The surface that this nanobody covers is largely helical, with aromatic and aliphatic side chains lying among charged ones. It belongs to the target, a bacterial phosphoglycolate phosphatase.

Target sequence: MKYKLVIFDMDGTILDTLEDLADATNYALHQNGFSERTIDEIRRFVGNGIIKLIERACPENTPDEVRENVRRSFVSYYGEHCADHTKPYEGIPELLQKLRVAGIKCAVDSNKPDFAVKELCSRYFNGLFDFALGSREGCKNKPDAGAVNEIISLLGIDKTEAIFIGDSDVDVQTAFNAGIQCIGVEWGFRGRKFLLEHGAHITVKNTGELSTILGV

Starting nanobody: EVQLVESGGGVVQPGRSLRLSCAASGFTFSLSVMHWVRQAPGKGLEWIGNIEPEGITDYNPSLKSLVTISRDDSTNTLYLQMNSLRAEDTAIYYCAKEYVPKGKRYTPPYLDYWGKGTLVTVSS

Predicted complex (target, then binder):
């Protein structure tokens, strides 16, 4: 296999974070007098960072100041409870170990806040990622290729030796913008049909198929 | 165990500036929302402001032009910068950790751990 670097999305790819994101969003909505959103609605809202998640979850025409209060409540809850129900997807820890044994670098590029990305990586995947980058002040979120290009540059990897693994259209577009290959994971928040409709050329149904493609 | 230790208080002249520190341990400081609160002699607690994990601050509107809260996650230290101090700023200054109970969506955040405080006296 030709890859030297595998870059993963977090939410819906390596960690099943949906329940904790929904709990934090609904806590924040309640604290600010709004009705809850269903878990299916939250699933559709996730992927473009916290600001977009809150914008989508709040009622249409919510004033900016009120949306900011919702965001603050979200951060308060999520900081305490980001790992209450979060679990790795089946086979992910084993896959990461295989990649490490094979000398393949692993990284995370997520639109989740950087503090949460680092905590969750430390908690669930300690020592398995060479870089873990979330949403950072002064840096654009995916589908911007900035974080991917940063990782590739620091490691001196040829783009043909890097691949992006994600579960949504944002990840497909990120890989396209970075000029690297992409694999869509069917077990995440969107599924096979959505991924193919949004430009994924390769999808996998489980970590066994992913392992085979990555040569480990 | 959670520990919060304020320092940097003392006697200062009106018009001067002062920076207070709060050393934190026993919890994941980088994930926590942290607060500064003060209590002047004979008065109730007055919220100064807070700071989120990524550095976003929120302030008591009456103090906003006089104070700046910052944090250094590498040293687990919270700071309060106060400028143009007045006699009315004489108070005990506390740092405090915010807490949100799991699964209690109707319970607002509250401050579960407080430092012992540091006294600031603004006097000629």
């Amino acid at each position: 296999m030709k890859y030297k670097l595998v870059i993963f999305d977090m939410d819906g790819t390596i960690l099943d974070t949906l329940e904790d994101l929904a709990d934090a969003t609904n806590y924040a909505l309640h604290q600010n007098g709004f009705s809850e959103r269903t878990i299916d609605e939250i699933r559709r809202f996730v992927g473009n960072g916290i600001i977009k998640l809150i914008e989508r979850a709040c009622p249409e025409n919510t004033p900016d100041e009120v949306r900011e209060n919702v965001r603050r409540s979200f951060v308060s809850y999520y900081g305490e409870h980001c790992a209450d129900h979060t679990k790795p997807y089946e086979g992910i820890p084993e896959l990461l170990q295989k990649l490490r044994v094979a000398g393949i670098k692993c990284a995370v590029d997520s639109n989740k806040p950087d503090f949460a990305v680092k905590e969750l990586c430390s908690r669930y995947f300690n020592g398995l990622f060479d870089f873990a980058l979330g949403s950072r002040e002064g840096c654009k979120n995916k589908p911007d290729a900035g974080a991917v290009n940063e990782i590739i540059s620091l490691l001196g990897i040829d783009k043909t030796e890097a691949i992006f693994i994600g579960d949504s259209d944002v990840d497909v577009q990120t890989a396209f913008n970075a000029g690297i290959q992409c694999i869509g994971v069917e077990w995440g928040f969107r599924g096979r049909k959505f991924l193919l409709e949004h430009g994924a050329h390769i999808t996998v149904k489980n970590t066994g198929e992913l392992s085979t493609i990555l040569g480990v | 165990e959670v520990q919060l230790v304020e320092s940097g208080g003392g006697v200062v002249q009106p018009g001067r500036s002062l920076r207070l520190s709060c050393a934190a341990s026993g919890f994941t400081f980088s994930l926590s929302v942290m607060h500064w609160v003060r209590q002047a002699p004979g008065k109730g607690l007055e919220w100064i402001g807070n700071i989120e994990p990524e550095g976003i601050t929120d302030y008591n509107p009456s103090l906003k032009s006089l104070v700046t809260i910052s944090r250094d996650d590498s040293t687990n230290t919270l700071y309060l910068q106060m400028n143009s101090l007045r006699a009315e700023d004489t108070a005990i200054y506390y740092c405090a950790k915010e807490y949100v109970p799991k699964g209690k969506r109707y319970t607002p955040p509250y401050l579960d751990y407080w430092g012992k405080g540091t006294l600031v006296t603004v006097s000629s």

Structures and outcomes here are computed rather than measured, each effect reflecting how a predictive model rates the interface. Residues are numbered sequentially along each chain, without an antibody numbering scheme. Every variant is compared with the parent sequence, the best design up to that point.

## Thr107Arg and Pro108Thr

What happens when neighbouring positions in the binder's CDR3 loop change together, as Thr107Arg and Pro108Thr?

Prediction: The modelled interface deteriorates sharply, and the binder has no reliable placement. In the parent sequence, the Thr107 backbone hydrogen-bonds to target Tyr27, while Pro108 grazes target Tyr27 and Gln31. Either arginine's bulk or the loss of proline's rigidity might disturb the loop.

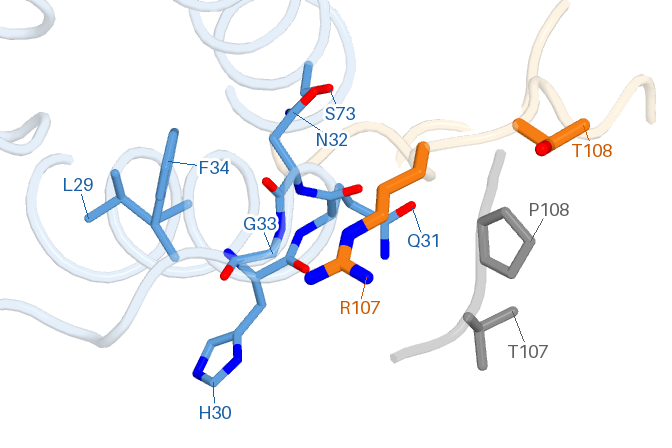
Thr107Arg and Pro108Thr overlaid on the parent pose near target His30 and Gln31, with old side chains gray, new ones orange and target residues blue. Dashes in these pictures mark polar contacts in a single prediction; the text follows the consensus of the predictions, so the two can differ.

## Tyr106Ala

How does the binder respond to Tyr106Ala in CDR3?

Prediction: By the model, it is far less likely to bind, and no convincing pose emerges. Tyr106 rests against target His30. Alanine's methyl group probably cannot replace that contact between rings.

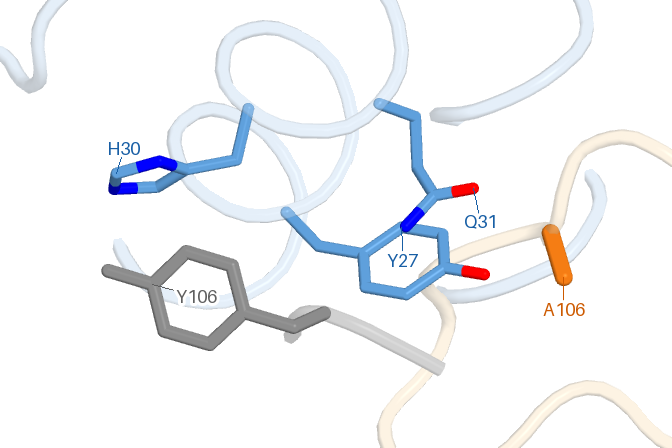
Tyr106Ala overlaid on the parent pose beside target Tyr27, His30 and Gln31.

## Ile56Asp

What does a negative charge in CDR2 do, introduced by Ile56Asp?

Prediction: The modelled interface deteriorates greatly, leaving the pose uncertain. Ile56 only brushes target Arg71. Aspartate might seem a natural partner for arginine, but target Glu68 is also nearby and could repel it.

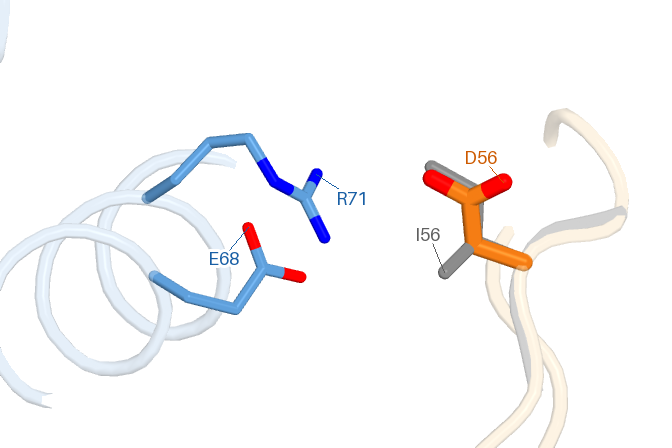
Ile56Asp overlaid on the parent pose near target Glu68 and Arg71.

## Thr28Arg

And a positive charge in CDR1, through Thr28Arg?

Prediction: The modelled interface improves, and Arg28 joins the parent sequence. Threonine scarcely reaches target Glu119, whereas the longer arginine forms a salt bridge with it, apparently outweighing the like charge of nearby target Arg123. Elsewhere, target Arg72 switches its salt bridge from binder Asp58 to Glu52.

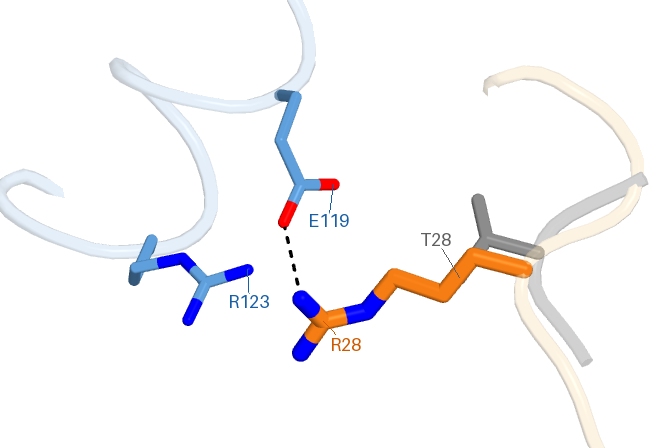
Thr28Arg with target Glu119 and Arg123.

## Ile56Val

What follows from Ile56Val, which shortens this CDR2 side chain by one carbon?

Prediction: This variant is much less likely to bind, by the model. Isoleucine lightly touches target Arg71 and Arg72; valine keeps no consistent contact, and the binder shifts. Both replacements here suggest that isoleucine's shape helps position the loop, though such faint contacts do not explain so large an effect.

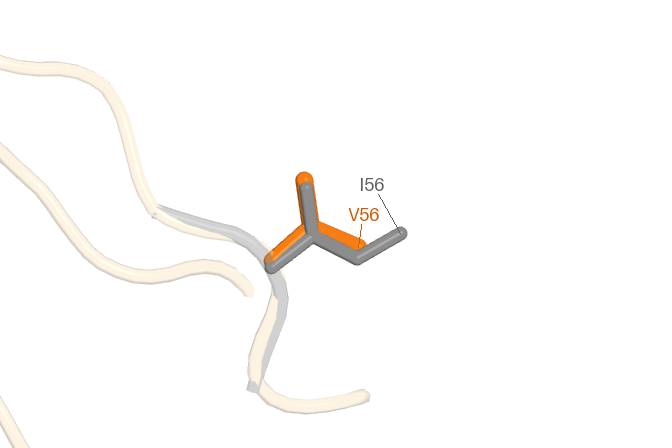
Ile56Val with the old binder overlaid on the new pose and no target residue near enough to draw.

## Thr107Asp

How does CDR3 take Thr107Asp, with Pro108 left in place?

Prediction: The modelled interface deteriorates severely, with no dependable pose. Thr107 bonds to target Tyr27 through its backbone, which aspartate also has, so that contact alone is no explanation. Perhaps threonine supports a loop shape that a charged side chain upsets.

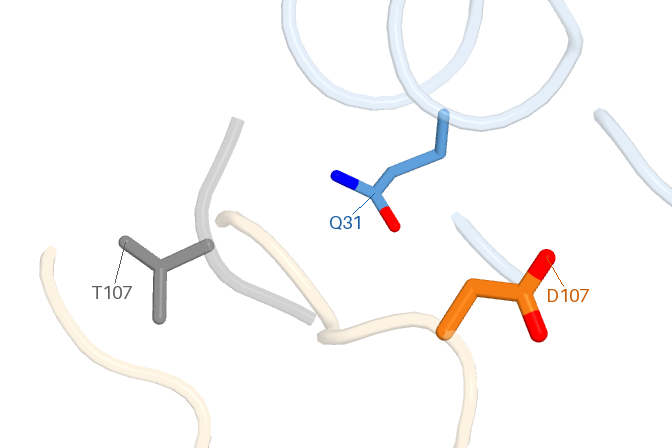
Thr107Asp overlaid on the parent pose beside target Gln31.

## Val100Ile

What does one more carbon in CDR3 do, as in Val100Ile?

Prediction: The modelled interface is essentially unchanged, so Val100 stays. Both side chains nestle against target Tyr27, Ser76 and Tyr77, and the backbone keeps its hydrogen bond to target His81. Target Arg72 trades binder Glu52 for Asp58. There seems to be room for the extra carbon, but little reward.

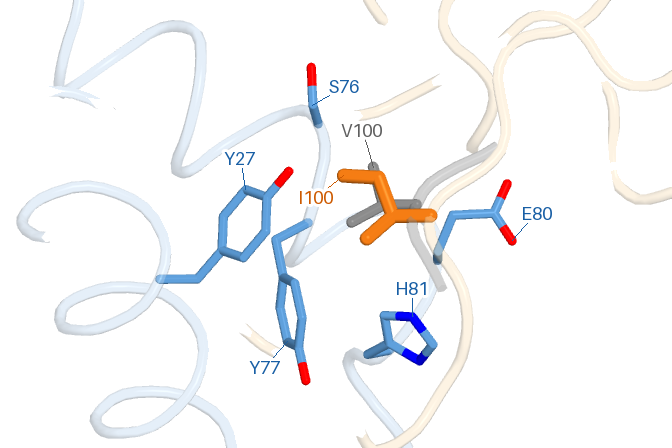
Val100Ile among target Tyr27, Ser76, Tyr77, Glu80 and His81.

## Arg28Lys

How does Arg28Lys fare, exchanging one basic residue for another in CDR1?

Prediction: By the model, binding is about as likely as before, and Arg28 is retained. Lysine makes the same salt bridge to target Glu119 and also lies near target Arg123. A long, positive side chain appears to be what counts.

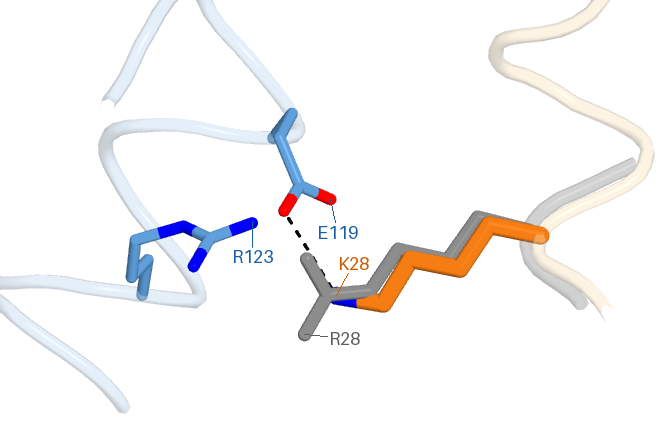
Arg28Lys with target Glu119 and Arg123.

## Leu31His

What about Leu31His, further along CDR1?

Prediction: Binding becomes far less likely in the model, which cannot place the nanobody with certainty. Leu31 lies against target Phe115 and Glu119. Histidine is flatter and more polar, and probably fits the phenyl ring and glutamate's carbon stem less well.

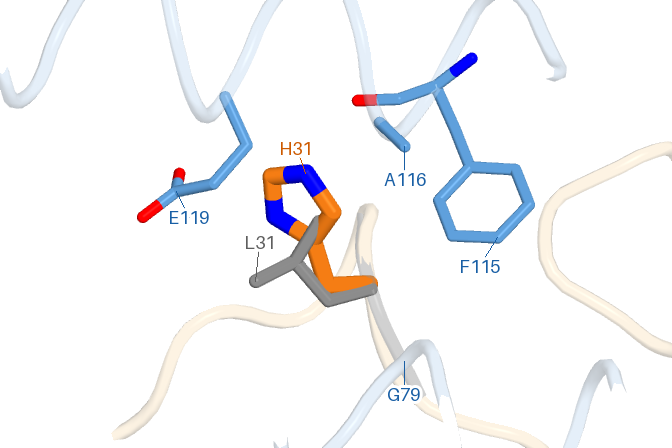
Leu31His overlaid on the parent pose near target Gly79, Phe115 and Glu119.

## Glu52Asp and Thr57Gln

What comes of combining Glu52Asp and Thr57Gln in CDR2?

Prediction: The modelled interface improves, and both mutations are carried forward. Asp52 keeps the salt bridge to target Arg71 and the contact with Val75, but loses the bridge to Arg72. Gln57 merely skims target Arg72, to which the Thr57 backbone is hydrogen-bonded in the parent sequence.

The gains lie elsewhere: binder Leu31 meets target Gly79, and binder Pro53 settles against target Val75. Binder Glu54 pairs with target Arg71, giving up a hydrogen bond to the target's Phe115 backbone and escaping the like charge of its Asp114. This rearrangement may be the benefit, though neither mutation can be credited alone.

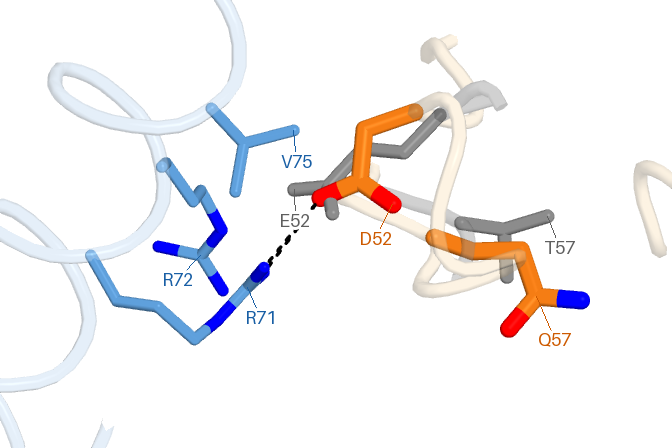
Glu52Asp and Thr57Gln with target Arg71, Arg72 and Val75.

## Val100Phe

What if Val100Phe puts an aromatic ring into CDR3?

Prediction: The modelled interface deteriorates markedly. Phenylalanine keeps valine's contacts with target Tyr27, Ser76, Tyr77 and His81. However, binder Lys97 loses its salt bridge to target Glu80, and binder Pro53 and Ile56 lose their packing against target Val75 and Arg71, respectively. Binder Asn50 and the Ile56 backbone gain hydrogen bonds to target Arg72. Since isoleucine is tolerated, the larger ring may be forcing adjustments across the interface.

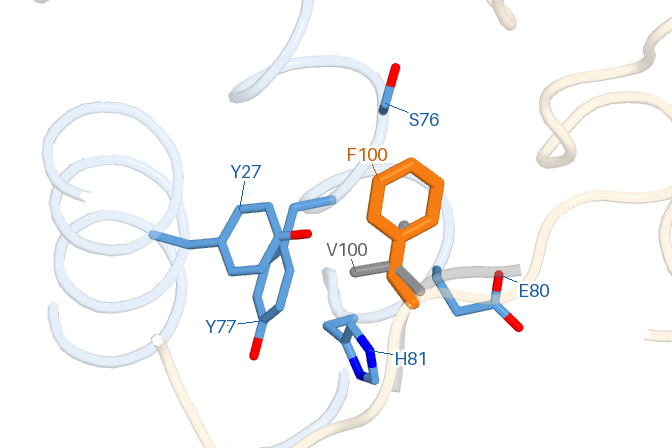
Val100Phe among target Tyr27, Ser76, Tyr77, Glu80 and His81.

## Arg28Thr and Thr107Val

How does Arg28Thr in CDR1 combine with Thr107Val in CDR3?

Prediction: The pair is much less likely to bind, by the model, and gives no trustworthy pose. Threonine cannot make Arg28's salt bridge to target Glu119. Valine resembles Thr107, whose backbone bonds to target Tyr27, but lacks its hydroxyl. The starting design docks with Thr28, which casts suspicion on Val107 without isolating it.

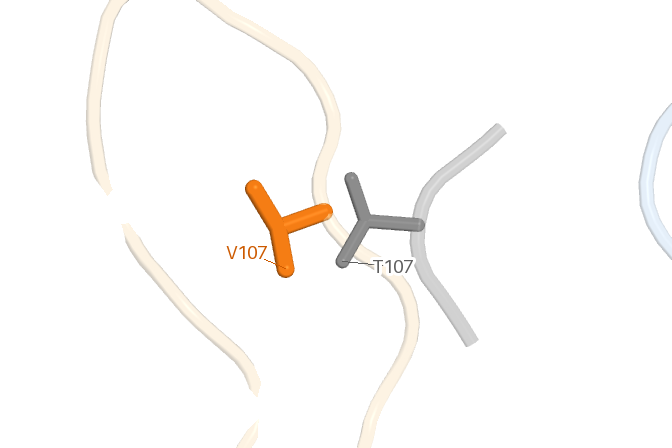
Thr107Val overlaid on the parent pose, with no target residue near enough to draw.

## Lys102Leu and Tyr106Asn

What is the effect of Lys102Leu together with Tyr106Asn, both in CDR3?

Prediction: The modelled interface deteriorates steeply, and the binder's position is unresolved. Lys102 lies along target His81 and Asp84, and Tyr106 against target His30. Losing a positive charge beside aspartate could hurt, as could losing the ring, which would agree with Tyr106Ala.

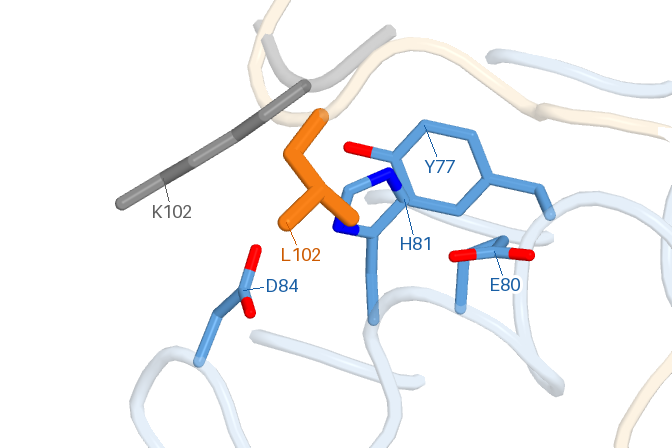
Lys102Leu overlaid on the parent pose near target Tyr77, Glu80, His81 and Asp84.

## Lys97His

What does Lys97His do at the base of CDR3?

Prediction: The model finds binding far less likely and offers no firm pose. Lys97 forms a salt bridge with target Glu80. Histidine, shorter and mostly uncharged at neutral pH, probably cannot sustain it.

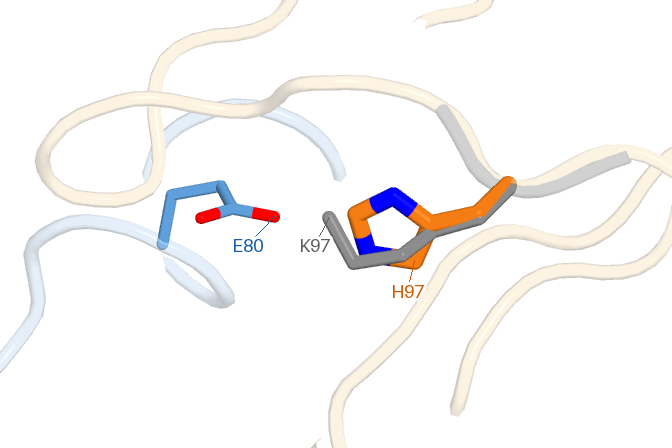
Lys97His overlaid on the parent pose beside target Glu80.

## Glu54Met

What happens when Glu54Met replaces an acid in CDR2 with a nonpolar chain?

Prediction: The modelled interface improves, and Met54 is kept. Glutamate bridges to target Arg71 and touches Val75 and Phe115. Methionine gives up the bridge, keeps those other contacts and also reaches target Ile50 and Pro113. This hydrophobic patch plausibly prefers a flexible, oily side chain to a carboxylate that must shed water.

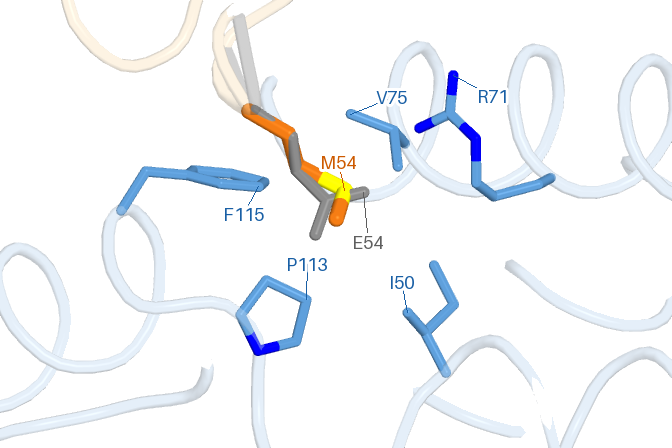
Glu54Met with target Ile50, Arg71, Val75, Pro113 and Phe115.

## What the target wants

The best design carries Thr28Arg, Glu52Asp, Glu54Met and Thr57Gln, and by the model it is far more likely to bind than the starting nanobody.

Final sequence: EVQLVESGGGVVQPGRSLRLSCAASGFRFSLSVMHWVRQAPGKGLEWIGNIDPMGIQDYNPSLKSLVTISRDDSTNTLYLQMNSLRAEDTAIYYCAKEYVPKGKRYTPPYLDYWGKGTLVTVSS

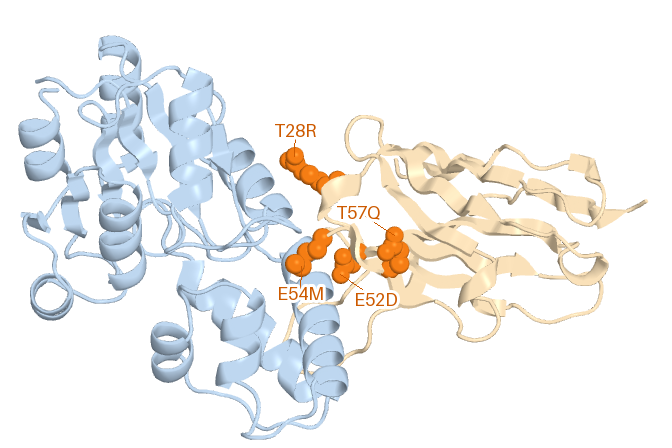
The final complex, with the target pale blue, the binder pale orange and side chains that differ from the start as orange spheres.

In CDR1, the predictions favor arginine or lysine at position 28, facing target Glu119, and leucine at 31 against target Phe115. In CDR2, they favor methionine at 54 in the target's hydrophobic patch, isoleucine at 56, and aspartate at 52 beside target Arg71, although Asp52 is tested only alongside Gln57.

In CDR3, they favor lysine at 97 opposite target Glu80, valine or isoleucine at 100 against target Tyr27 and Tyr77, and tyrosine at 106 against target His30. Binder Lys102, which bridges to target Asp84 in the final model, and Thr107 also seem worth keeping, though that evidence comes largely from paired mutations.

The changes to avoid, by the model, are histidine at binder position 31 or 97, phenylalanine at 100, loss of the ring at 106, aspartate at 107, and valine or aspartate at 56, however light that position's contacts look.